# Side chain choices for a minibinder against a peptidyl-prolyl isomerase

The target is a peptidyl-prolyl cis-trans isomerase, an enzyme that speeds rotation about the peptide bond preceding proline. The site combines a hydrophobic patch, built from a short helix and nearby strand and loop residues, with polar and charged surroundings.

Target sequence: MSDANDEVAVFETDAGRMVAEFWPDVAPKTVENFKKLAGEGFYDGTAFHRVVKNFMIQGGDPLTKDPEEEHRWGTGDPGYKIDAEFNDREHVRGVLSMARASDPDSAGSQFFICLDVAGFLDGQYTGFGQLIDGDDTLGKIGDCETNHGGGGEKSRPVERQGVNSISIVPRAEAGVE

Starting binder sequence: SRIEELIERLQTIIEFYFEDDDEKTREALEFLDNFLERLLERRRGDSEEEIVDAIERQEYQLLSFIINLFGNDRFR

A model of the two together, with the target as the first chain:
């Protein structure tokens, strides 16, 4: 309860608040990277730019801070990659996992939160945490209206799903146990 | 068997989408293979119908995901 492994992420979004715990035992470098980026304000002002109904919501692209870069949303990164930390945790609703390119060792800053069971990701994506509060907020984002955004997938929110901040705080300060 | 027929259909769809790109086809089929191996292991003892149902319920999302992951350069 009193060490760095007992920290949580607090998301303040346009749709409300969410709180996530981490799994540093199975994804230590991934958790360290996410905490570092959040603590530096890297995620502040980003948006969930990709929302696939009944699947997941995706964010963490720094390009989403700029609406004029919308044609490039989904391609941004923090300037480096981290290796995959595939593990035995299942992708179920509320799980946080790292987005990646075709190379398994290509994750950087983009992440997603599952809206439903996505078992086809298990063992092939790095799940690194799960929501412990804010399931209603997750649902609001997941149910937002989307369009095709110039691609084949119907996943671009019509109204911005902004992430005002992601703060790393001790679990006791988040109001959850 | 119904499982084998379903798997062959999924493989054929992937091969069609990535025709003439052997590397993408191989990577996509490997992703499918890993999914199937994990599903079958976790459902050891289930009937053929239960296994087919489990695959079919995820089929659209799975294929759509594979095509998007290996078919473009955006993070997924």
């Amino acid at each position: 309860m009193s060490d760095a492994n007992d920290e949580v992420a607090v998301f303040e979004t346009d749709a409300g608040r969410m709180v996530a715990e981490f799994w540093p035992d199975v994804a230590p470098k991934t958790v360290e990277n996410f905490k570092k980026l959040a603590g530096e304000g890297f995620y502040d002002g980003t948006a969930f730019h990709r929302v696939v109904k009944n699947f997941m919501i995706q964010g963490g692209d720094p390009l989403t801070k700029d609406p004029e870069e919308e044609h490039r949303w989904g391609t941004g990164d923090p300037g480096y990659k981290i290796d995959a930390e595939f593990n035995d945790r299942e992708h179920v609703r509320g799980v946080l996992s790292m987005a990646r390119a075709s190379d398994p060792d290509s994750a950087g800053s983009q992440f997603f939160i599952c809206l439903d069971v996505a078992g086809f990701l298990d063992g092939q994506y790095t799940g690194f945490g799960q929501l412990i509060d804010g399931d209603d907020t997750l649902g609001k984002i997941g149910d937002c209206e989307t369009n095709h955004g110039g691609g084949g997938e119907k996943s671009r929110p019509v109204e911005r799903q902004g992430v005002n901040s992601i703060s790393i705080v001790p679990r006791a300060e988040a109001g959850v146990e | 068997s119904r499982i084998e027929e379903l798997i062959e259909r999924l493989q054929t769809i992937i091969e069609f989408y990535f025709e003439d790109d052997d590397e993408k086809t191989r990577e996509a089929l490997e992703f499918l293979d890993n999914f199937l191996e994990r599903l079958l292991e976790r459902r050891r003892g289930d009937s053929e119908e239960e296994i087919v149902d489990a695959i079919e319920r995820q089929e659209y999302q799975l294929l759509s995901f594979i095509i998007n992951l290996f078919g473009n350069d955006r993070f997924r």

The 76-residue binder presents its second and third helices to the target's Phe55, Phe120, Leu121 and Tyr125, while its C-terminal tail lies near the target's Arg50 and Arg100. All structures here are predicted, and every binding outcome is computed from them rather than measured. Each candidate is built from, and compared with, the best design so far.

## The helices around the target's Phe120

The first candidate combines K24R and L62A and is predicted to bind more tightly. Binder position 24, in helix 2, has no steady target contact with either side chain. Position 62, in helix 3, touches the target's Phe120 as both leucine and alanine. Elsewhere, binder Arg42 gains contact with target Asp122 and binder Gln61 with target Phe55, while binder Arg74 leaves target Gly74. A smaller side chain may let the helix settle closer, but neither replacement is tested alone. Both carry forward.

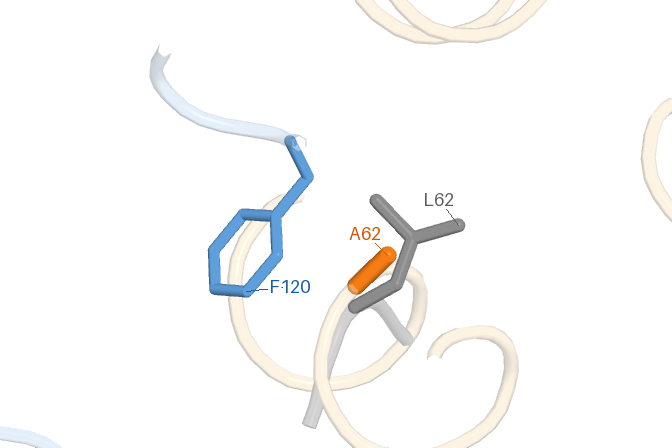
L62A beside the target's Phe120, with the old side chain in gray, the new one in orange and target residues in blue. Each close-up shows one of several predicted models, with close polar atoms joined by dashes; the description keeps to bonds found in a majority of the models.

F31L, in helix 2, is predicted to impair binding severely. The binder's Phe31 lies against the target's Gln124 and Tyr125, and its backbone hydrogen bonds to Gln124. With leucine, the complex cannot be modelled with confidence, so the new contacts are unknown. Leucine is also hydrophobic, which suggests that the ring's size and flat face matter.

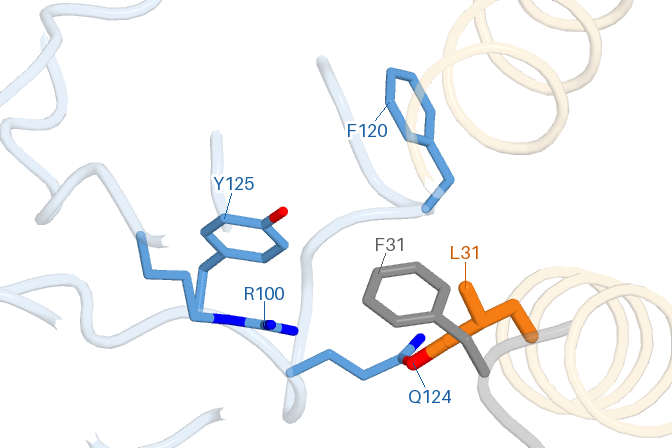
F31L with the target's Arg100, Phe120, Gln124 and Tyr125.

The same replacement in helix 3, F65L, leaves predicted binding about the same. The binder's Phe65 meets the target's Phe55, Phe120, Leu121 and Tyr125, whereas leucine reaches only Phe120 and Tyr125. A new hydrogen bond from binder Gln58 to the backbone of target Phe120 may offset the lost packing. Phe65 stays.

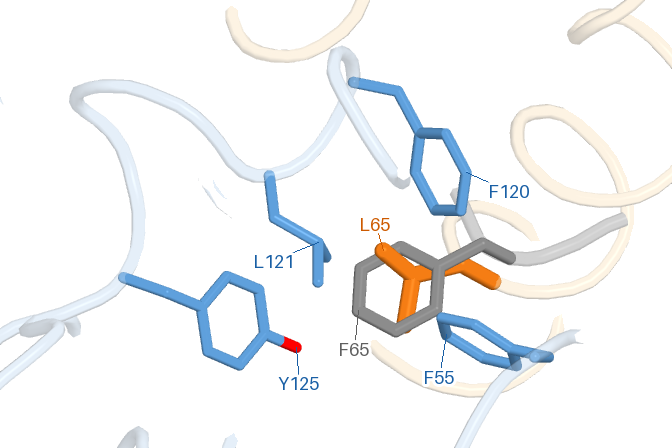
F65L among the target's Phe55, Phe120, Leu121 and Tyr125.

R42A is predicted to diminish binding sharply. From helix 2, the binder's Arg42 forms salt bridges with the target's Glu90 and Asp122. Alanine has neither the charge nor the reach for this acidic patch, a likely reason for the drop, although its own placement is too uncertain to interpret.

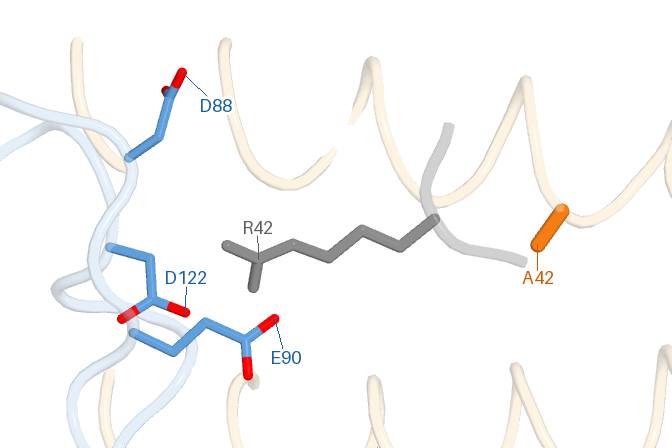
R42A, with the variant laid onto the earlier design's pose, near the target's Asp88, Glu90 and Asp122.

With Q61L, the binder is predicted to bind more tightly. Its position 61, in helix 3, contacts the target's Phe55 and Phe120 before and after. The partners are the same, so the gain probably comes from chemistry: leucine suits aromatic neighbors and avoids the cost of stripping water from a polar amide. Leu61 joins the best design so far.

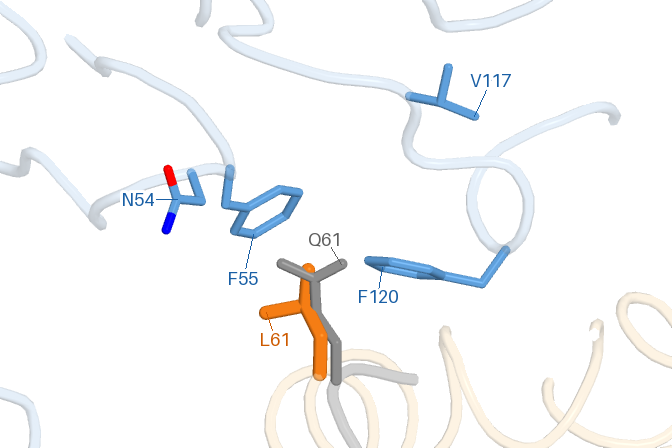
Q61L with the target's Asn54, Phe55, Val117 and Phe120.

Together, F35M and D73E are predicted to weaken binding greatly. In helix 2, the binder's Phe35 covers the target's Gly119 and Phe120, while methionine keeps only Phe120. In the tail, Asp73 grazes target Thr75, and glutamate finds no lasting partner. Binder Gln58 also loses a hydrogen bond to the backbone of target Gly119. Trading a rigid ring for a flexible chain is a plausible cause, but the two replacements cannot be separated.

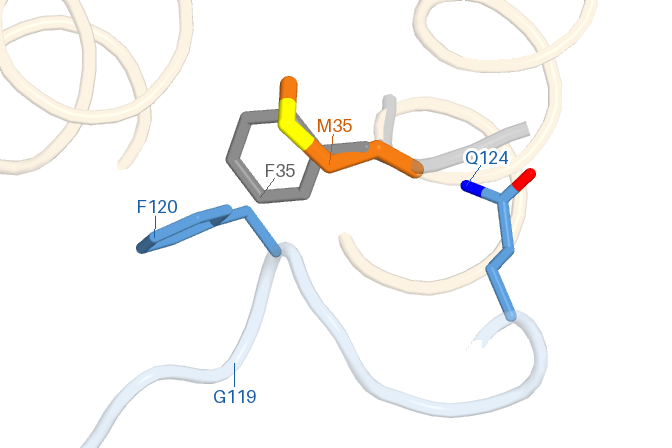
F35M near the target's Gly119, Phe120 and Gln124.

## The C-terminal tail and the face of helix 2

F75A makes little difference to predicted binding. The binder's Phe75 rests against the target's Thr75, Ala99, Arg100 and Gln110, with backbone hydrogen bonds to target Gln58 and Gly74. Alanine only brushes Arg100, and binder Arg74 loses its hold on target Trp73 and Thr75. Binder Arg76 also moves away from the like-charged target Arg50, which might compensate. Despite its many contacts, the ring appears dispensable, though the replacement is not adopted.

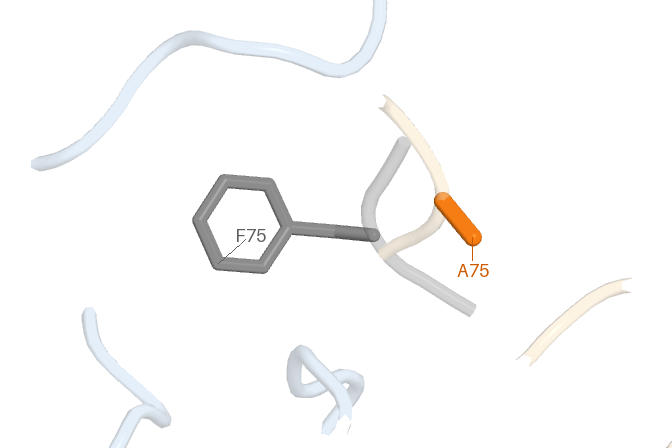
F75A, with the old binder laid onto the new pose and no target residue close enough to be drawn.

The charge reversal R76E also leaves predicted binding essentially unchanged. The binder's Arg76 forms a salt bridge with target Glu153 but sits close to the positive target Arg50. Glutamate pairs with Arg50 instead and keeps the backbone hydrogen bonds to target Arg100 and Tyr125, while binder residues 74 and 75 lose hydrogen bonds of their own. Gains and losses may simply cancel, and Arg76 remains.

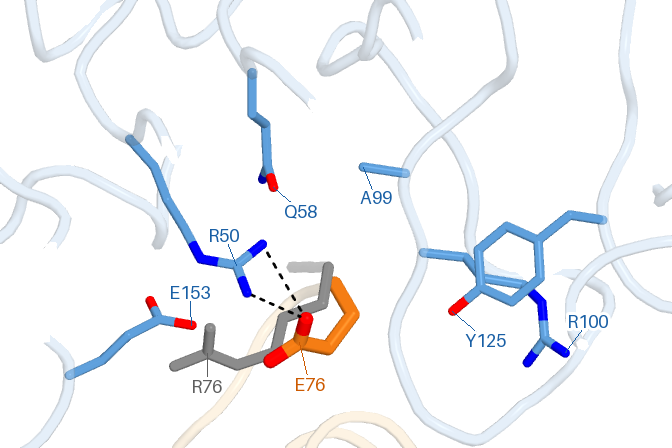
R76E with the target's Arg50, Gln58, Ala99, Arg100, Tyr125 and Glu153.

A candidate carrying F31Y and R74H is predicted to bind about as tightly as the best design so far. Binder Tyr31 preserves the contacts with target Gln124 and Tyr125, and adds packing against target Phe120 and a hydrogen bond to its backbone. Binder His74 still touches target Thr75 but lacks arginine's hydrogen bonds to the backbone of target His71 and Trp73. The bond from binder Gln58 to target Gly119 also disappears. Tyrosine seems tolerated, at least in this pair, but neither replacement is kept.

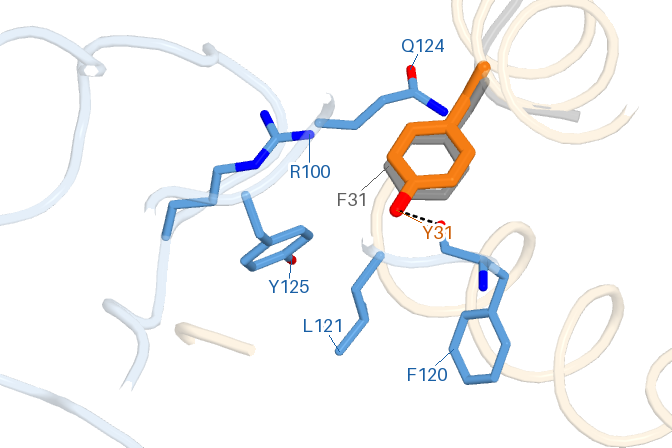
F31Y with the target's Arg100, Phe120, Leu121, Gln124 and Tyr125.

F31L, now in a binder that carries Leu61, is predicted to bind far more weakly. Once again, removing the ring that lies against the target's Gln124 and Tyr125 leaves no reliable model of the complex. Alongside the tyrosine result, this suggests that binder position 31 needs an aromatic side chain.

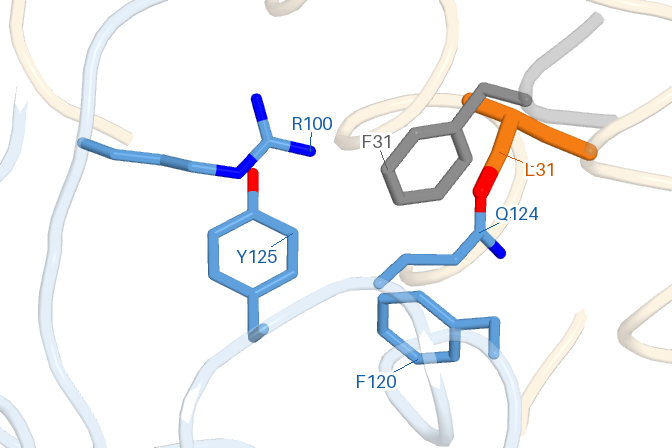
F31L shown against the target's Arg100, Phe120, Gln124 and Tyr125.

Predicted binding holds steady with F75V. Binder Val75 retains contact with the target's Ala99, Arg100 and Gln110 and the backbone hydrogen bond to target Gln58, but lets go of target Gly74 and Thr75. As with alanine, side chain size seems to count for little here. Phe75 is retained.

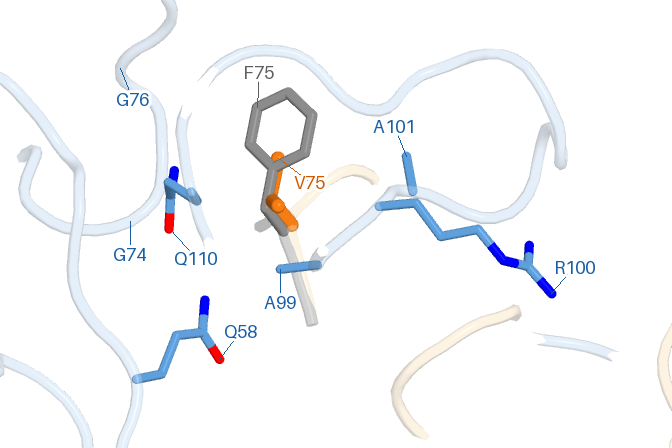
F75V with the target's Gln58, Gly74, Gly76, Ala99, Arg100, Ala101 and Gln110.

## The target's short helix and the Arg50 and Glu153 region

Q58E, in the binder's helix 3, is predicted to boost binding. Glutamine hydrogen bonds to the backbone of the target's Gly119. Glutamate bonds to the backbone of both Gly119 and Phe120 and sits snugly against Gly119. These residues begin a short target helix, where exposed backbone NH groups typically welcome a negative charge, so the carboxylate probably acts as a helix cap. Glu58 carries forward.

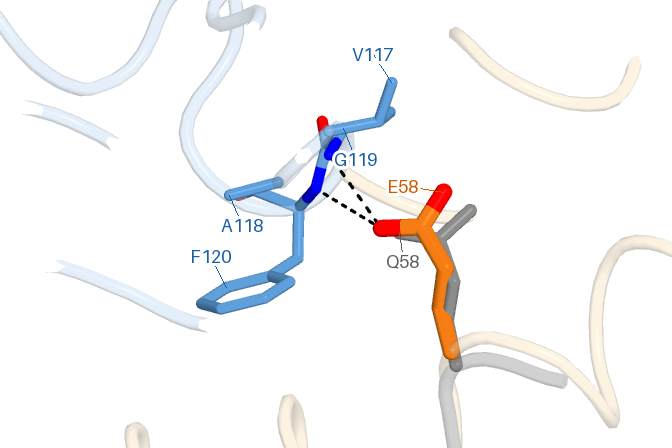
Q58E beside the target's Val117, Ala118, Gly119 and Phe120.

The pair T25K and R76L is predicted to improve binding. Binder position 25, in helix 2, makes no consistent target contact either way. Binder Leu76 keeps the backbone hydrogen bonds to target Arg100 and Tyr125 while shedding both the repulsion from target Arg50 and the salt bridge with target Glu153. Binder Arg74 leaves target His71, Trp73 and Thr75 and inherits both charge interactions, and binder Arg24 gains a hydrogen bond to target Ser102.

Since the repulsion has only moved, its relief is not a sufficient explanation. The gain may reflect the wider rearrangement, and it belongs to the pair. Both replacements are adopted.

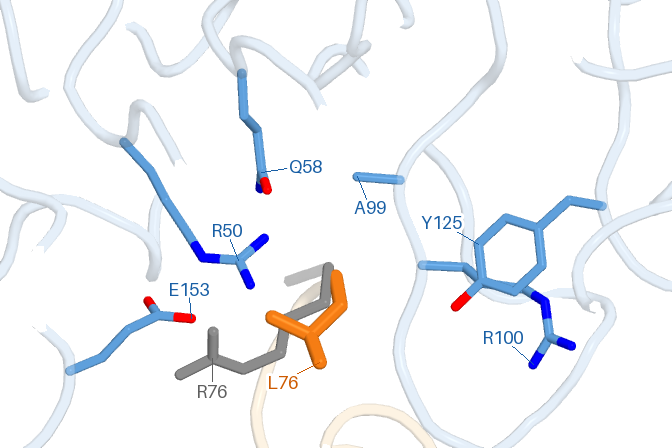
R76L with the target's Arg50, Gln58, Ala99, Arg100, Tyr125 and Glu153.

N68W, in helix 3, is predicted to diminish binding. The binder's Asn68 has no stable target partner, whereas tryptophan reaches target Arg50, and binder Leu76 picks up target Phe55, Met56 and Gln58. However, binder Leu69 loses target Ala101, and binder Arg74 withdraws from target Arg50 and Glu153. The bulky ring seems to displace its neighbors at a cost that the new contacts do not repay.

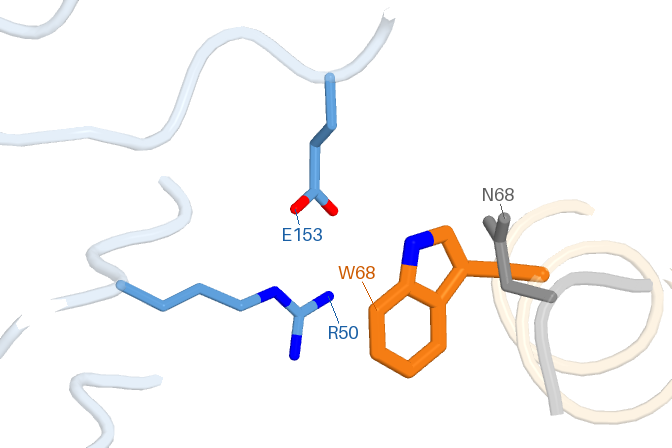
N68W near the target's Arg50 and Glu153.

## The acidic patch and the edges of the interface

Combining F18L with R42K has no appreciable effect on predicted binding. Binder position 18, in helix 1, stays clear of the target. Binder Lys42 keeps the salt bridge with target Glu90 but loses Asp122, and binder Leu69 gains contact with target Tyr125. Given the alanine result, a positive charge that reaches Glu90 may be enough. The best design so far is unchanged.

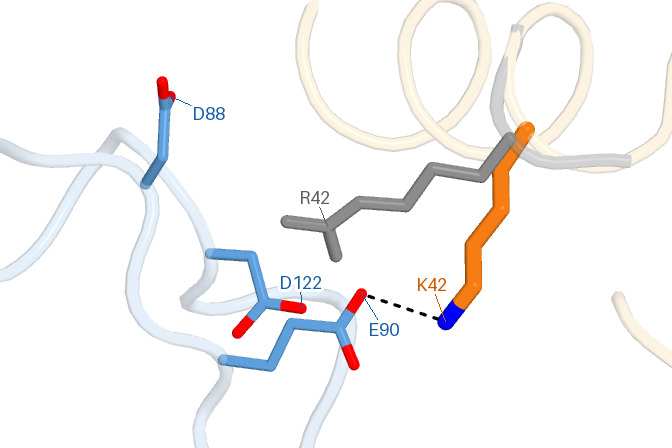
R42K, from the candidate with F18L, near the target's Asp88, Glu90 and Asp122.

F35W with R42K likewise leaves predicted binding about level and is not carried forward. Binder Lys42 again pairs only with target Glu90. Binder Trp35 touches target Phe120 but no longer Gly119, and binder Glu58 adds packing against target Ala118 and Phe120. Methionine also loses Gly119, so that contact alone is unlikely to explain the drop with F35M and D73E. Keeping a ring at position 35 may matter more.

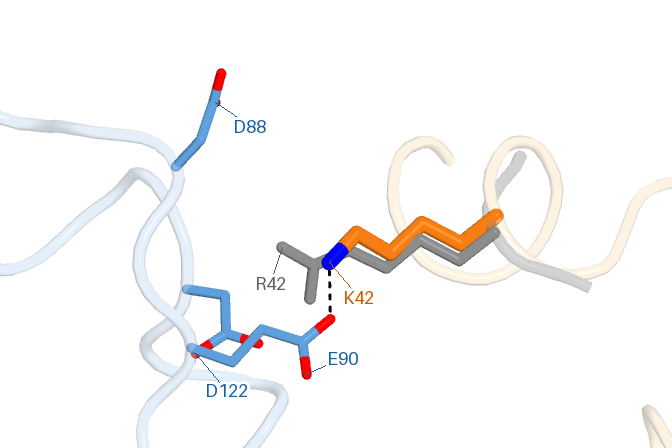
R42K, from the candidate with F35W, near the target's Asp88, Glu90 and Asp122.

The candidate with R42H and R74Y is predicted to bind more weakly. Binder His42, short and mostly uncharged, scarcely reaches target Glu90 and forms no salt bridge. Binder Tyr74 gives up the pairing with target Glu153, along with the repulsion from Arg50, for glancing contact with target Arg100 and Ala101. Lost charge pairing is a reasonable explanation, but each position's share is unknown.

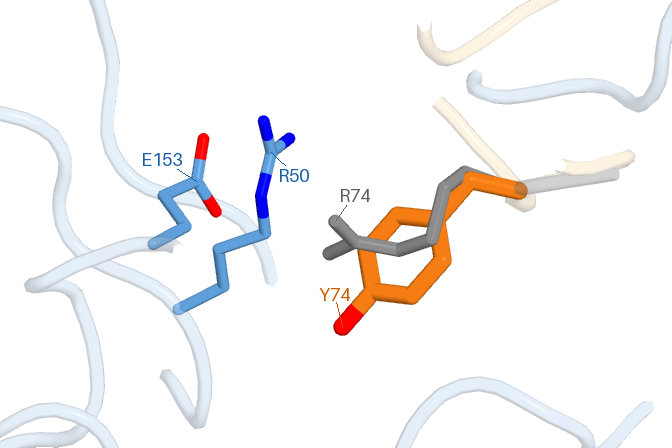
R74Y with the target's Arg50 and Glu153.

L39V together with N68W is predicted to impair binding. Binder position 39, in helix 2, has no regular target contact as leucine or valine. Binder Trp68 lies against target Arg50 and Glu153, and binder Leu76 gains target Phe55, Met56 and Phe112, but binder Leu69 loses target Ala101 and Ser102. This resembles N68W alone, so tryptophan is the likelier cause.

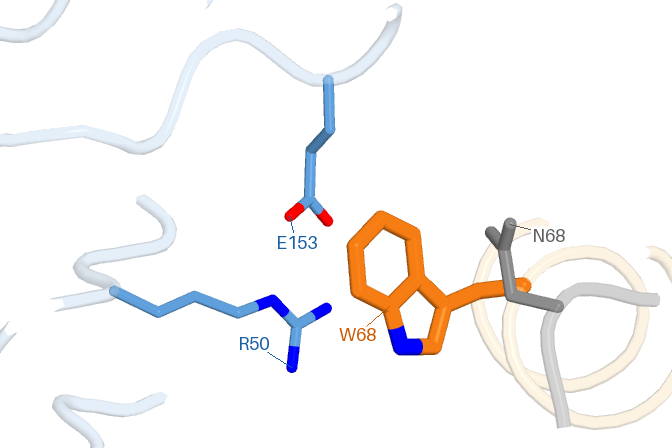
N68W, from the candidate with L39V, near the target's Arg50 and Glu153.

## The resulting design and what this target favors

The overall best design carries K24R, T25K, Q58E, Q61L, L62A and R76L. It is predicted to bind far more tightly than the starting binder, and its interface is modelled with confidence.

Final binder sequence: SRIEELIERLQTIIEFYFEDDDERKREALEFLDNFLERLLERRRGDSEEEIVDAIEREEYLALSFIINLFGNDRFL

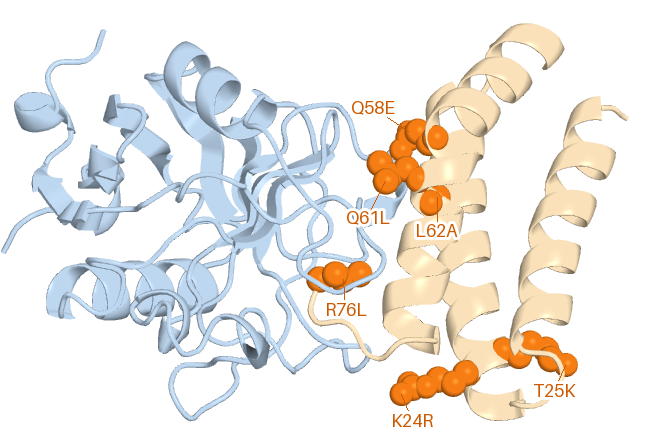
The whole final complex, with the target in pale blue, the binder in pale orange and side chains that differ from the start as orange spheres.

The predictions favor a hydrophobic center around the target's Phe55, Phe120 and Tyr125. On the binder, that means an aromatic ring at 31, probably another at 35, leucine at 61, and phenylalanine or leucine at 65. Around this center, they favor glutamate at binder position 58, facing the backbone of target Gly119 and Phe120, and arginine or lysine at 42, reaching target Glu90.

The binder's tail is more forgiving: position 75 accepts smaller side chains, and 76 keeps its backbone hydrogen bonds with positive, negative or neutral ones. Ala62 with Arg24, and Leu76 with Lys25, are supported only as pairs.

The predictions argue against leucine at binder position 31, losing the positive charge at 42, combining Met35 with Glu73, and tryptophan at 68, where added contacts come with weaker predicted binding.